Mutating a minibinder against a Clostridiales metallo-endopeptidase

The target is an ImmA/IrrE family metallo-endopeptidase from Clostridiales bacterium.

Target sequence: MDKFVITKANQLKKKYATNDPFKILKELGVHVKYNYDFKHLKAFYYIMLGIPYVVINGALEEAERRTVAAHELGHHIFHRQLAKTSPFREIGFYDMKSTPEYEANLFASELLIDEEDLIMLLKEESDYFKICSVLEVCPELMAFKINNMNKKGCQYKIPITYKSDFLAK

Starting minibinder sequence: MKRYTKKEVKELLKELKADGLIDDDEFLKRLFDYFDLNGDGDGDLTDKQQKQFNDLVMIFGDDARDRLRRR

Predicted complex (target, then binder):
């Protein structure tokens, strides 16, 4: 499954010549809306009458907006059948949510974080949060990416604690 | 929780279309079919229609709520 998610993320980047989740969502016909009434919800993905929507908390900072947009794009790519019956809400915790949320985070990390760019930054820059700022991703997604690289044999330090489902509260 | 009428839903959808917030004609058609809005009739939404309408309001946020409050 991990190899399938990674391959799909790379295919989309090549197909649309971008890693921008908002541009890819637009190209795929997914409508993006902002809702400023959310208190704790960061985003959701829902297919309403056959039309896919991503709704993002309008109060989120730009790096987090970009991160949740990539995460919801992952749901559009892999989890459309689940989204037809109930919205994916990025709040709360439930048993089956851990697997779909892991896949969406894996997709987002592969989409947003070019591994060669990250390796170059890790060699040249010691400030973890500056690397996150340069790459415009939240620190939790970066930690997710580095952890997966370490599973493949890298030995980079991760200075924060994170969960594989960190957008699922 | 306010139960809406077909007339209120129809007027909201017309406003969202006119303001460019719904620009997919097939989606608008599906909404009209689902809420039974193609005739001149009125009446309260069914329970299923009300649940679907609540999801529509959640998707459009303040764009929907502000227009519903103008009534």
């Amino acid at each position: 499954m991990d190899k399938f998610v990674i391959t799909k993320a790379n295919q989309l980047k090549k197909k649309y010549a971008t890693n921008d989740p908002f541009k890819i969502l637009k190209e795929l016909g997914v409508h993006v809306k902002y809702n400023y009434d959310f208190k704790h919800l960061k985003a959701f993905y829902y297919i309403m009458l056959g039309i896919p929507y991503v709704v993002i908390n309008g109060a989120l900072e730009e790096a987090e907006r970009r991160t949740v947009a990539a995460h919801e794009l992952g749901h559009h790519i892999f989890h459309r059948q689940l989204a037809k019956t109930s919205p994916f809400r990025e709040i709360g915790f439930y048993d089956m949510k851990s697997t779909p949320e892991y896949e969406a985070n894996l997709f987002a990390s592969e989409l947003l974080i070019d591994e060669e760019d990250l390796i170059m930054l890790l060699k040249e820059e010691s400030d973890y949060f500056k690397i996150c700022s340069v790459l415009e991703v939240c620190p939790e997604l970066m930690a997710f990416k580095i952890n997966n690289m370490n599973k493949k044999g890298c030995q980079y330090k991760i200075p924060i604690t994170y969960k594989s489902d960190f957008l699922a509260k | 929780m306010k139960r809406y009428t077909k007339k209120e839903v129809k007027e909201l959808l017309k406003e969202l279309k006119a303001d460019g917030l719904i620009d997919d004609d097939e989606f608008l058609k599906r909404l009209f079919d689902y809420f039974d809005l193609n005739g001149d009739g009125d009446g309260d939404l069914t329970d299923k229609q009300q649940k679907q309408f609540n999801d529509l309001v959640m998707i459009f946020g303040d764009d929907a709520r502000d227009r519903l409050r103008r009534r």

All structures here are computed, and every effect on binding is a prediction that has not been tested by experiment.

Q: How does Phe27Met/Arg30Glu, in the binder's helix 2, change predicted binding?

A: It erodes it, so the starting design remains the current lead. Binder Phe27 nestles among target Met48, Leu49, Ile51 and Tyr53, while binder Arg30 hydrogen-bonds to the target's Leu49 backbone. A glutamate side chain cannot donate such a bond, which may matter, but the mutant has no reliable pose to check.

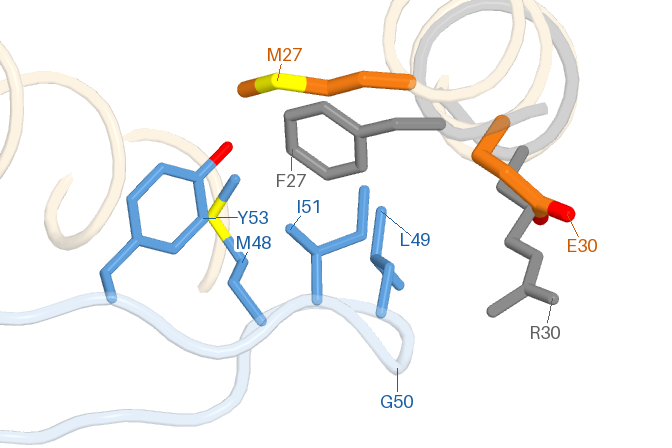
Phe27Met/Arg30Glu near target Met48, Leu49, Ile51 and Tyr53, with old side chains gray, new ones orange and target residues blue. The close-ups each come from a single predicted structure, whose polar contacts are dashed; the text follows the consensus of the predictions, so the two can differ.

Q: Would you expect Asp24Asn/Phe27Leu to loosen the binder's hold?

A: No, the modeled hold is about the same, and neither mutation is kept. In a binder loop, Asp24 only grazes target His31, whereas Asn24 hydrogen-bonds to it. Binder Leu27 retains target Met48, Ile51 and Tyr53 but loses Leu49. A gain and a loss may cancel, or both may be minor.

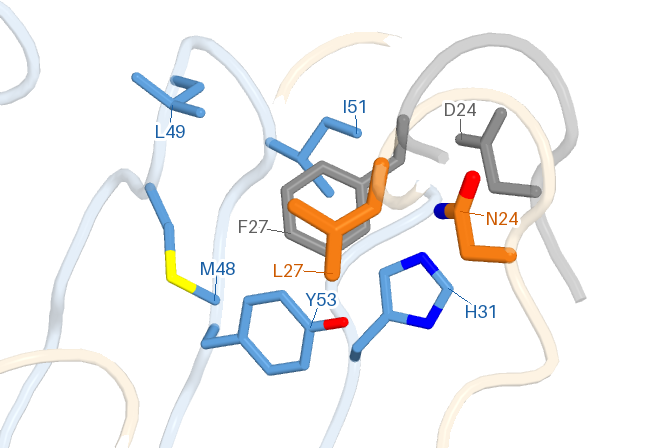
Asp24Asn/Phe27Leu beside target His31, Met48, Leu49, Ile51 and Tyr53.

Q: Say we put Asp55Phe/Ile59Trp into helix 3. Gain, loss, or no real change?

A: A predicted loss. Binder Asp55 hydrogen-bonds to target Tyr46, and binder Ile59 fits against target Phe44, Met48, Tyr53 and Val55. The mutant cannot be placed with confidence. Tryptophan may be too bulky for that hydrophobic patch, though the new phenylalanine could also be responsible.

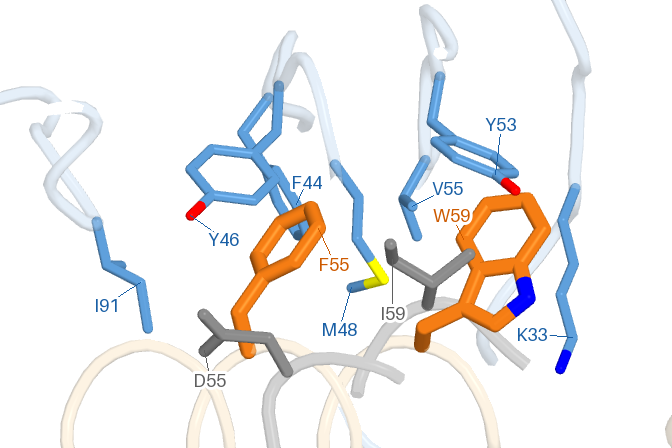
Asp55Phe/Ile59Trp among target Phe44, Tyr46, Met48, Tyr53 and Val55.

Q: What does Arg30Asn/Leu56Val/Gly61Asn do to binding?

A: It weakens predicted binding and leaves the pose uncertain. In the current lead, Arg30 reaches the target's Leu49 backbone, Leu56 in helix 3 rests on target Met48, and loop residue Gly61 brushes target Asn35. The shorter side chains at 30 and 56 may fall short of their partners, and replacing glycine could strain the loop.

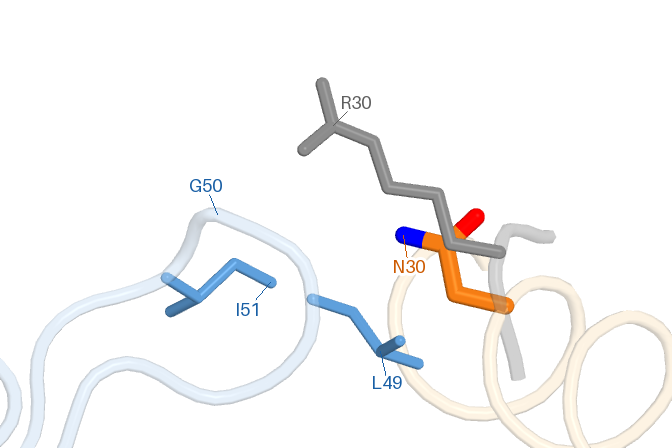
Arg30Asn next to target Leu49, Gly50 and Ile51.

Q: Would Phe27Met/Tyr34Val, both in helix 2, loosen the binder's grip?

A: Yes, it is predicted to loosen. The binder gives up the Phe27 ring, which lies in the hydrophobic patch around target Met48, and the Tyr34 ring, which leans on target Leu49. Smaller replacements plausibly cover this surface less well, but no dependable structure emerges to show it.

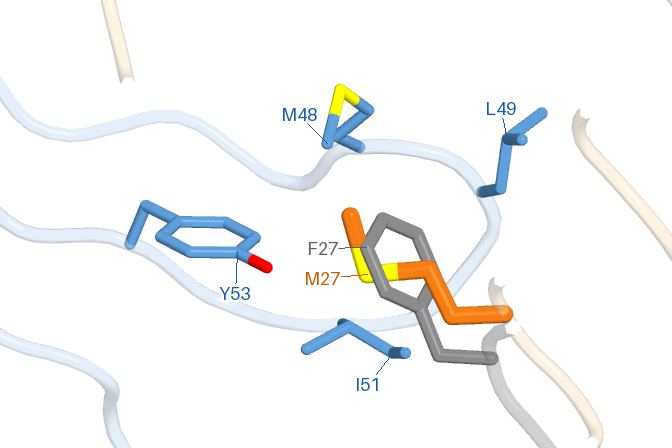
Phe27Met with target Met48, Leu49, Ile51 and Tyr53.

Q: Suppose the binder carries Leu21Tyr/Ile59Lys. Does binding rise, fall or hold steady?

A: It is predicted to fall steeply, with no trustworthy pose. Binder loop residue Leu21 hardly meets target Lys33, whereas binder Ile59 is surrounded by target Phe44, Met48, Tyr53 and Val55. Burying a charged lysine among those side chains is the likelier problem, although the mutations are not tested separately.

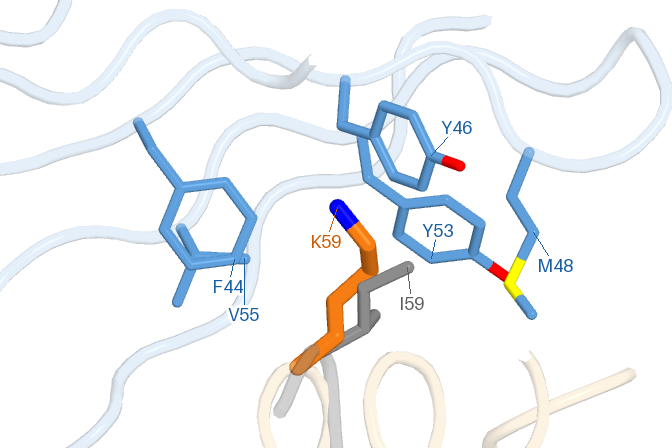
Ile59Lys, overlaid on the earlier design's pose, among target Phe44, Tyr46, Met48, Tyr53 and Val55.

Q: How does Phe27Gln/Gln52Arg/Leu56Phe affect binding?

A: It lowers predicted binding. Binder Phe27, from helix 2, and Gln52 and Leu56, from helix 3, converge on target Met48. A polar glutamine and a charged arginine may suit that greasy neighborhood poorly. The mutant's placement is unresolved, so no single mutation can be blamed.

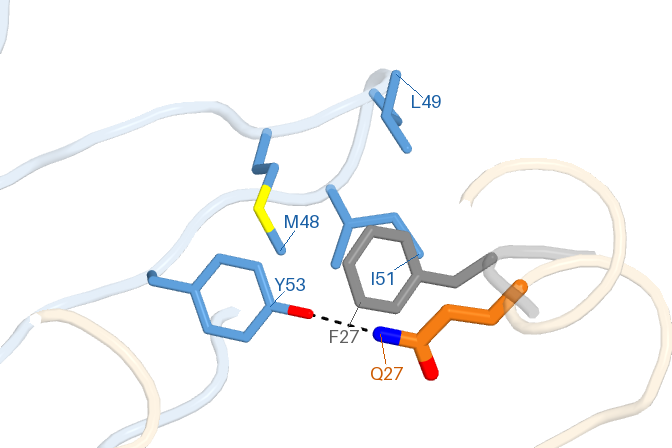
Phe27Gln facing target Met48, Leu49, Ile51 and Tyr53.

Q: Should we expect Leu56Phe/Asp62Ser to loosen the hold?

A: No, the predicted hold tightens, and this mutant becomes the current lead. Binder Phe56 sits on target Met48 as leucine did, and aromatic rings often pair well with methionine sulfur. In helix 4, Asp62 had no stable partner, but Ser62 makes a backbone hydrogen bond to target Asp37, perhaps helped by removing a like charge. Elsewhere, binder Asp24 gains a hydrogen bond to target His31, and binder Arg30 meets target Ile51. Either mutation could be driving the gain.

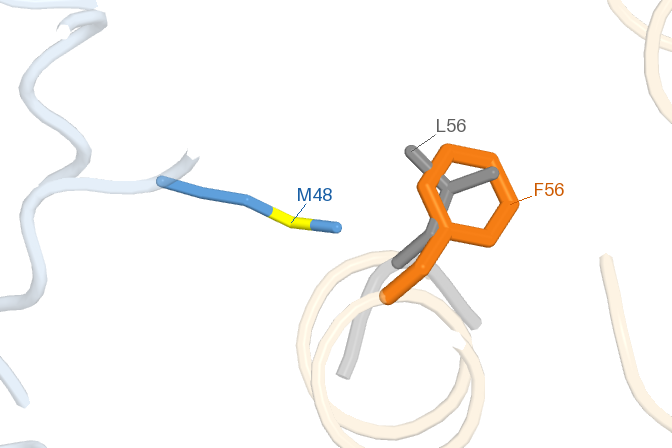
Leu56Phe beside target Met48.

Q: Say we introduce Leu21Trp/Leu31Ile. Gain, loss, or no real change?

A: A large predicted loss, without a credible pose. Binder Leu21 only skims target Lys33, and binder Leu31, in helix 2, touches target Leu49. These modest contacts do not explain so big a drop. The bulky tryptophan, or a beta-branched isoleucine within a helix, might disturb the binder's own fold.

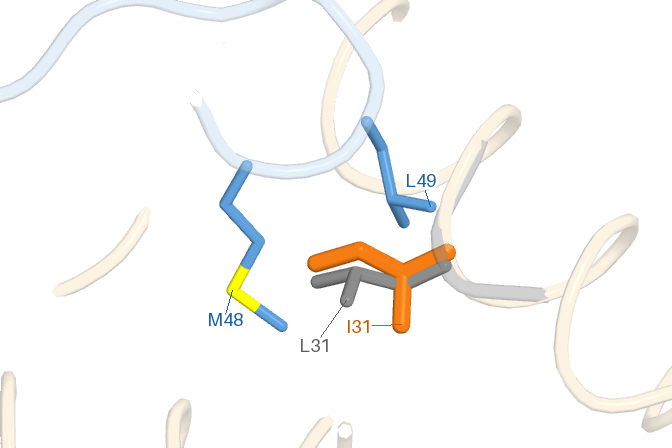
Leu31Ile, superimposed on the earlier design's pose, near target Met48 and Leu49.

Q: How does Leu21Glu/Asp24Gly/Gln52Ala change binding?

A: It erodes computed binding. Binder Glu21 gains a salt bridge and a backbone hydrogen bond with target Lys33, but binder Gly24 loses the bond to target His31. Binder position 52, trimmed to alanine, leaves target Met48 and touches target Phe88 instead. The new contacts apparently fail to repay those losses, or the added flexibility of glycine.

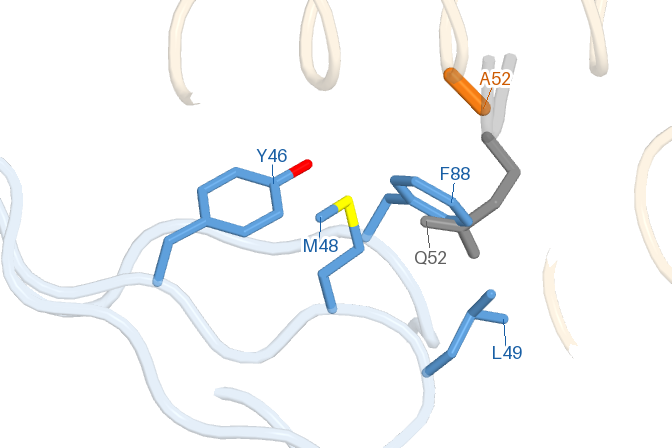
Gln52Ala with target Tyr46, Met48, Leu49 and Phe88.

Q: Would you expect Arg30Phe/Asp55Asn to weaken the binder's grip?

A: Yes, the predicted grip is far weaker, and the pose is in doubt. Phenylalanine cannot reproduce the hydrogen bond from binder Arg30 to the target's Leu49 backbone. Asparagine could in principle keep binder Asp55's bond to target Tyr46, so suspicion falls more on position 30.

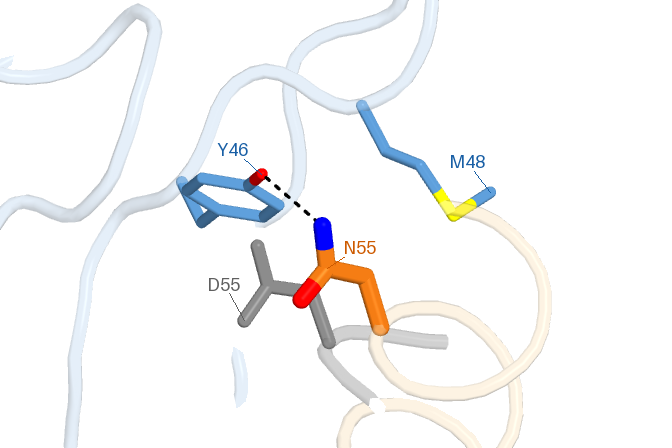
Asp55Asn near target Tyr46 and Met48.

Q: Say we make Arg30Lys alone. Gain, loss, or no real change?

A: A loss in predicted binding. Binder Lys30 keeps the positive charge and the hydrogen bond to the target's Leu49 backbone, but loses arginine's packing against target Leu49 and Ile51. This single mutation suggests that arginine's broad, flat end supplies useful contact surface as well as a hydrogen bond.

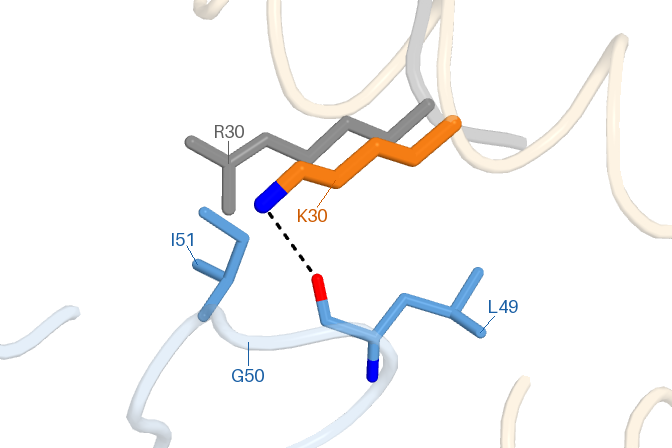
Arg30Lys alongside target Leu49, Gly50 and Ile51.

Q: What does Asp55Ile, in helix 3, do to binding?

A: It boosts predicted binding and joins the current lead. Binder Ile55 gives up aspartate's hydrogen bond to target Tyr46, but still lies against that ring and also reaches target Met48 and Pro87. The gain comes even though binder Asp24 lets go of target His31, and binder Arg30 of target Ile51. Nonpolar packing seems worth more here than a hydrogen bond from a charged group that must shed water to make it.

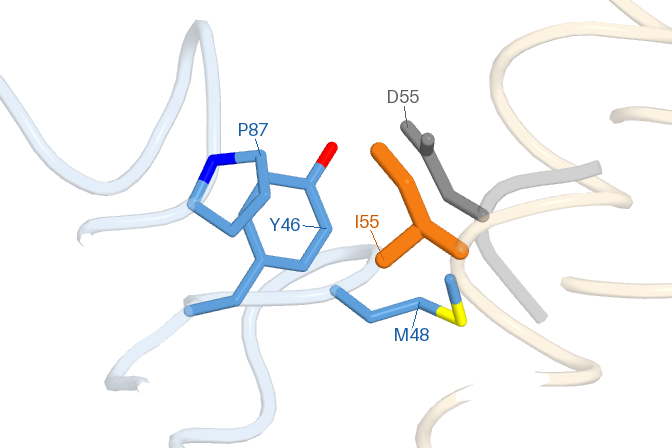
Asp55Ile among target Tyr46, Met48 and Pro87.

Q: Would Leu21Ile/Asp23Glu/Phe27Leu loosen the hold?

A: No, the computed hold is essentially unchanged, and the current lead stays. Binder loop positions 21 and 23 have no lasting target contact before or after. Binder Leu27 keeps target Ile51 but loses Met48 and Tyr53. Binder Gln52 and Ile55 also shed some packing, while Arg30 regains target Ile51. These thinner contacts do not explain the even result.

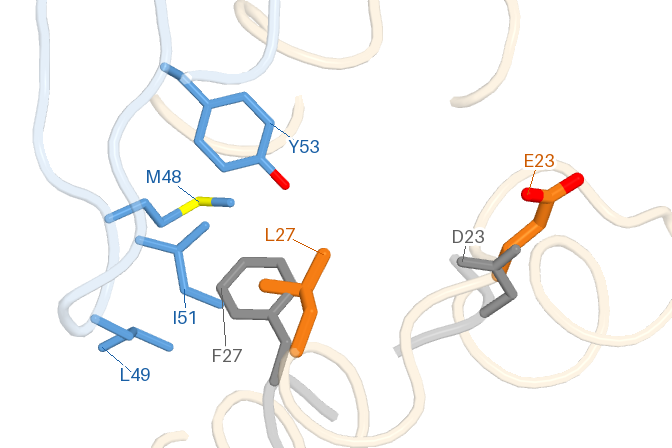
Asp23Glu/Phe27Leu with target Met48, Leu49, Ile51 and Tyr53.

Q: Suppose we build in Ala18Glu/Ile55Asn/Arg65Glu. Does binding rise, fall or hold steady?

A: Predicted binding falls sharply. Binder Asn55 restores a hydrogen bond to target Tyr46 but forfeits target Met48 and Pro87. In helix 4, Arg65's salt bridge with target Asp37 gives way to a glutamate near that same negative charge. Lost packing and repulsion probably both contribute. Position 18, in helix 1, has no steady partner on the target either way.

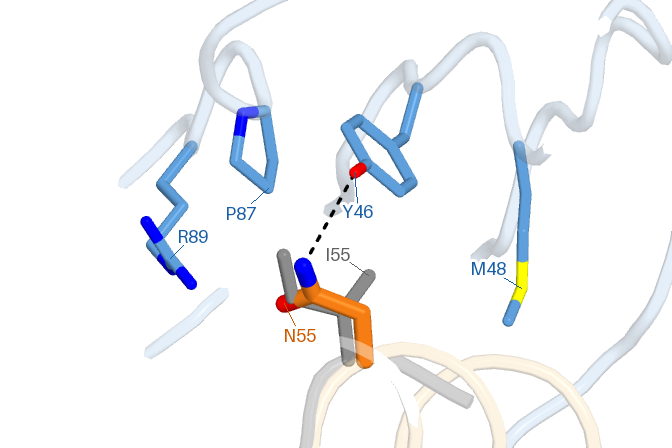
Ile55Asn near target Tyr46, Met48, Pro87 and Arg89.

Q: Briefly, how does Leu31Met/Arg65Tyr alter binding?

A: It reduces modeled binding. Binder Met31 touches target Leu49 as leucine did, but binder Tyr65 makes no lasting contact, so the salt bridge to target Asp37 disappears. Elsewhere, binder Asp24 regains its bond to target His31, and binder Gln52 stops packing against target Tyr46. The missing salt bridge is the simplest explanation.

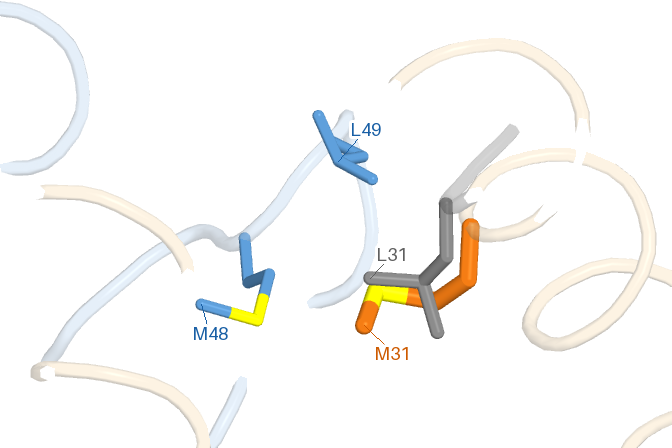
Leu31Met beside target Met48 and Leu49.

Q: Would you expect Leu31Asn/Met58His/Gly61Glu to loosen the binder's hold?

A: Yes, it is predicted to loosen greatly. Binder Asn31 still meets target Leu49, though now with a polar side chain. In helix 3, His58 preserves methionine's contact with target Phe44 and its backbone hydrogen bond to target Asn35. Binder Glu61 presses against target Asn35 and Asp37, which glycine only grazed, and binder Ile59 loses touch with target Lys33. Repulsion from target Asp37 and a poorer match to Leu49 are both plausible causes.

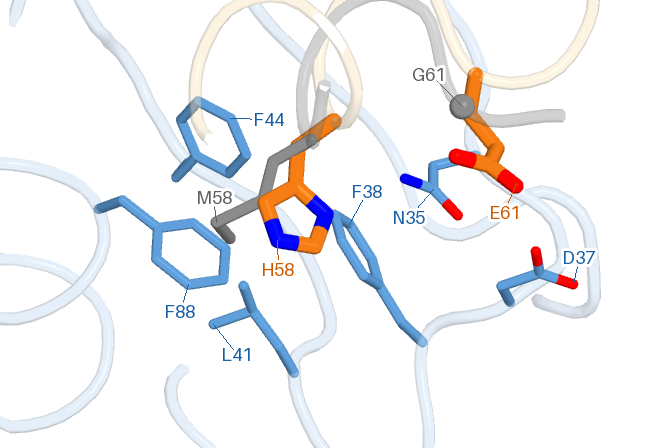
Met58His/Gly61Glu near target Asn35, Asp37, Phe38 and Phe44.

Q: Say we engineer in Arg30Phe/Ser62His. Gain, loss, or no real change?

A: A large predicted loss, and the binder finds no convincing placement. Binder Ser62 makes only glancing contact with target Asp37 in the current lead, while binder Arg30 bonds to the target's Leu49 backbone. Both mutants containing Arg30Phe fare very poorly, which points toward that mutation without isolating it.

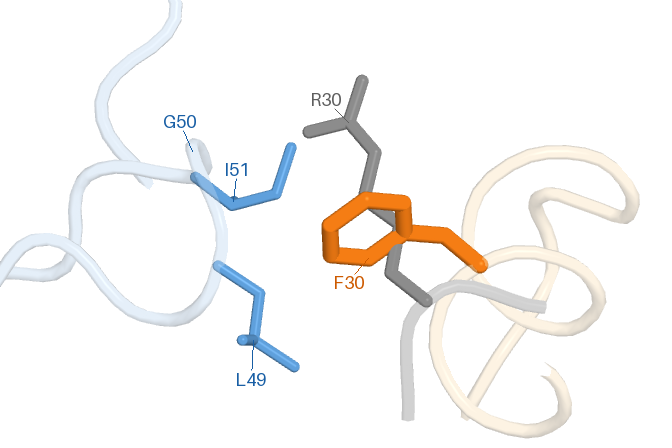
Arg30Phe next to target Leu49, Gly50 and Ile51.

Q: How does Phe27Leu/Leu28Tyr/Gln52Leu change binding?

A: It boosts predicted binding, and all three mutations are kept. Binder Leu27 covers target Met48, Ile51 and Tyr53 as phenylalanine did, and its helix 2 neighbor at 28 has no stable target contact in either form. Binder Leu52 drops glutamine's hydrogen bond to target Tyr46, stays against Tyr46 and Met48, and adds target Leu49. Binder Asp24 also recovers its bond to target His31. Wider hydrophobic contact at 52 is a reasonable explanation, though that mutation is never tested alone.

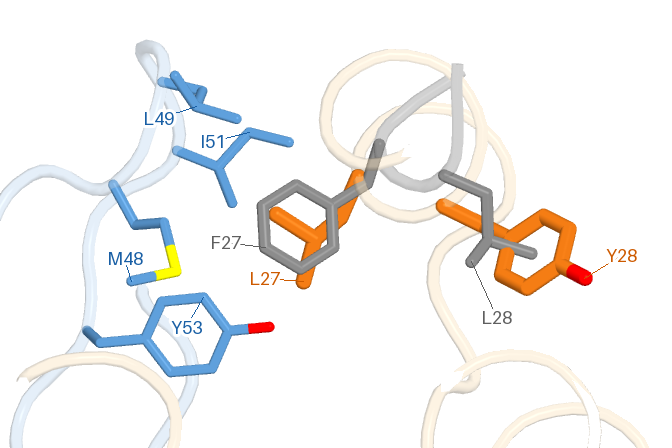
Phe27Leu/Leu28Tyr with target Met48, Leu49, Ile51 and Tyr53.

That mutant is the best design overall. It carries Phe27Leu/Leu28Tyr/Gln52Leu/Asp55Ile/Leu56Phe/Asp62Ser, has a confidently modeled interface, and is predicted to bind far better than the starting design.

Final sequence: MKRYTKKEVKELLKELKADGLIDDDELYKRLFDYFDLNGDGDGDLTDKQQKLFNIFVMIFGSDARDRLRRR

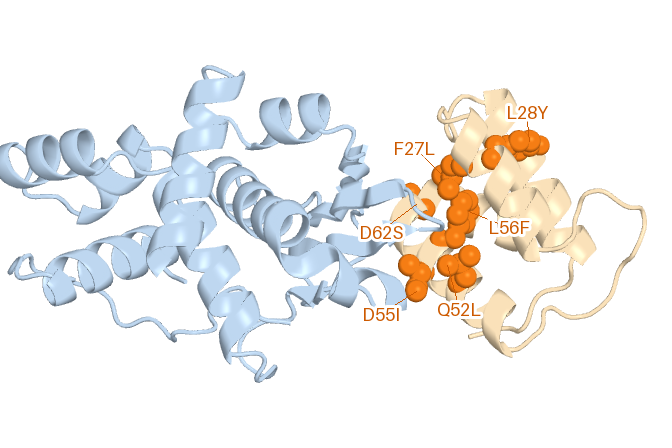
The whole final complex, with the target pale blue, the binder pale orange and side chains that differ from the start as orange spheres.

The predictions favor a binder that covers the target's Phe44, Tyr46, Met48, Leu49, Ile51 and Tyr53 with hydrophobic side chains. Binder helix 3 supplies Leu52, Ile55, Phe56, Met58 and Ile59, with the cleanest evidence at 55, where isoleucine beats a hydrogen-bonding aspartate. Helix 2 adds leucine or phenylalanine at 27, along with Leu31 and Tyr34.

Around that core, they favor arginine at binder position 30, which both bonds to and lies against target Leu49, and where even lysine falls short. They also favor binder Arg65 opposite target Asp37. The hydrogen bond from binder Asp24 to target His31 comes and goes among the improved designs and appears optional.

The predictions argue against acidic residues at binder positions 61 and 65 near target Asp37, charge or great bulk at 59, polar side chains at 27, 31 and 55, and replacing Arg30. Most of these warnings come from mutants with several changes, so they are less certain than the preferences for Arg30 and Ile55.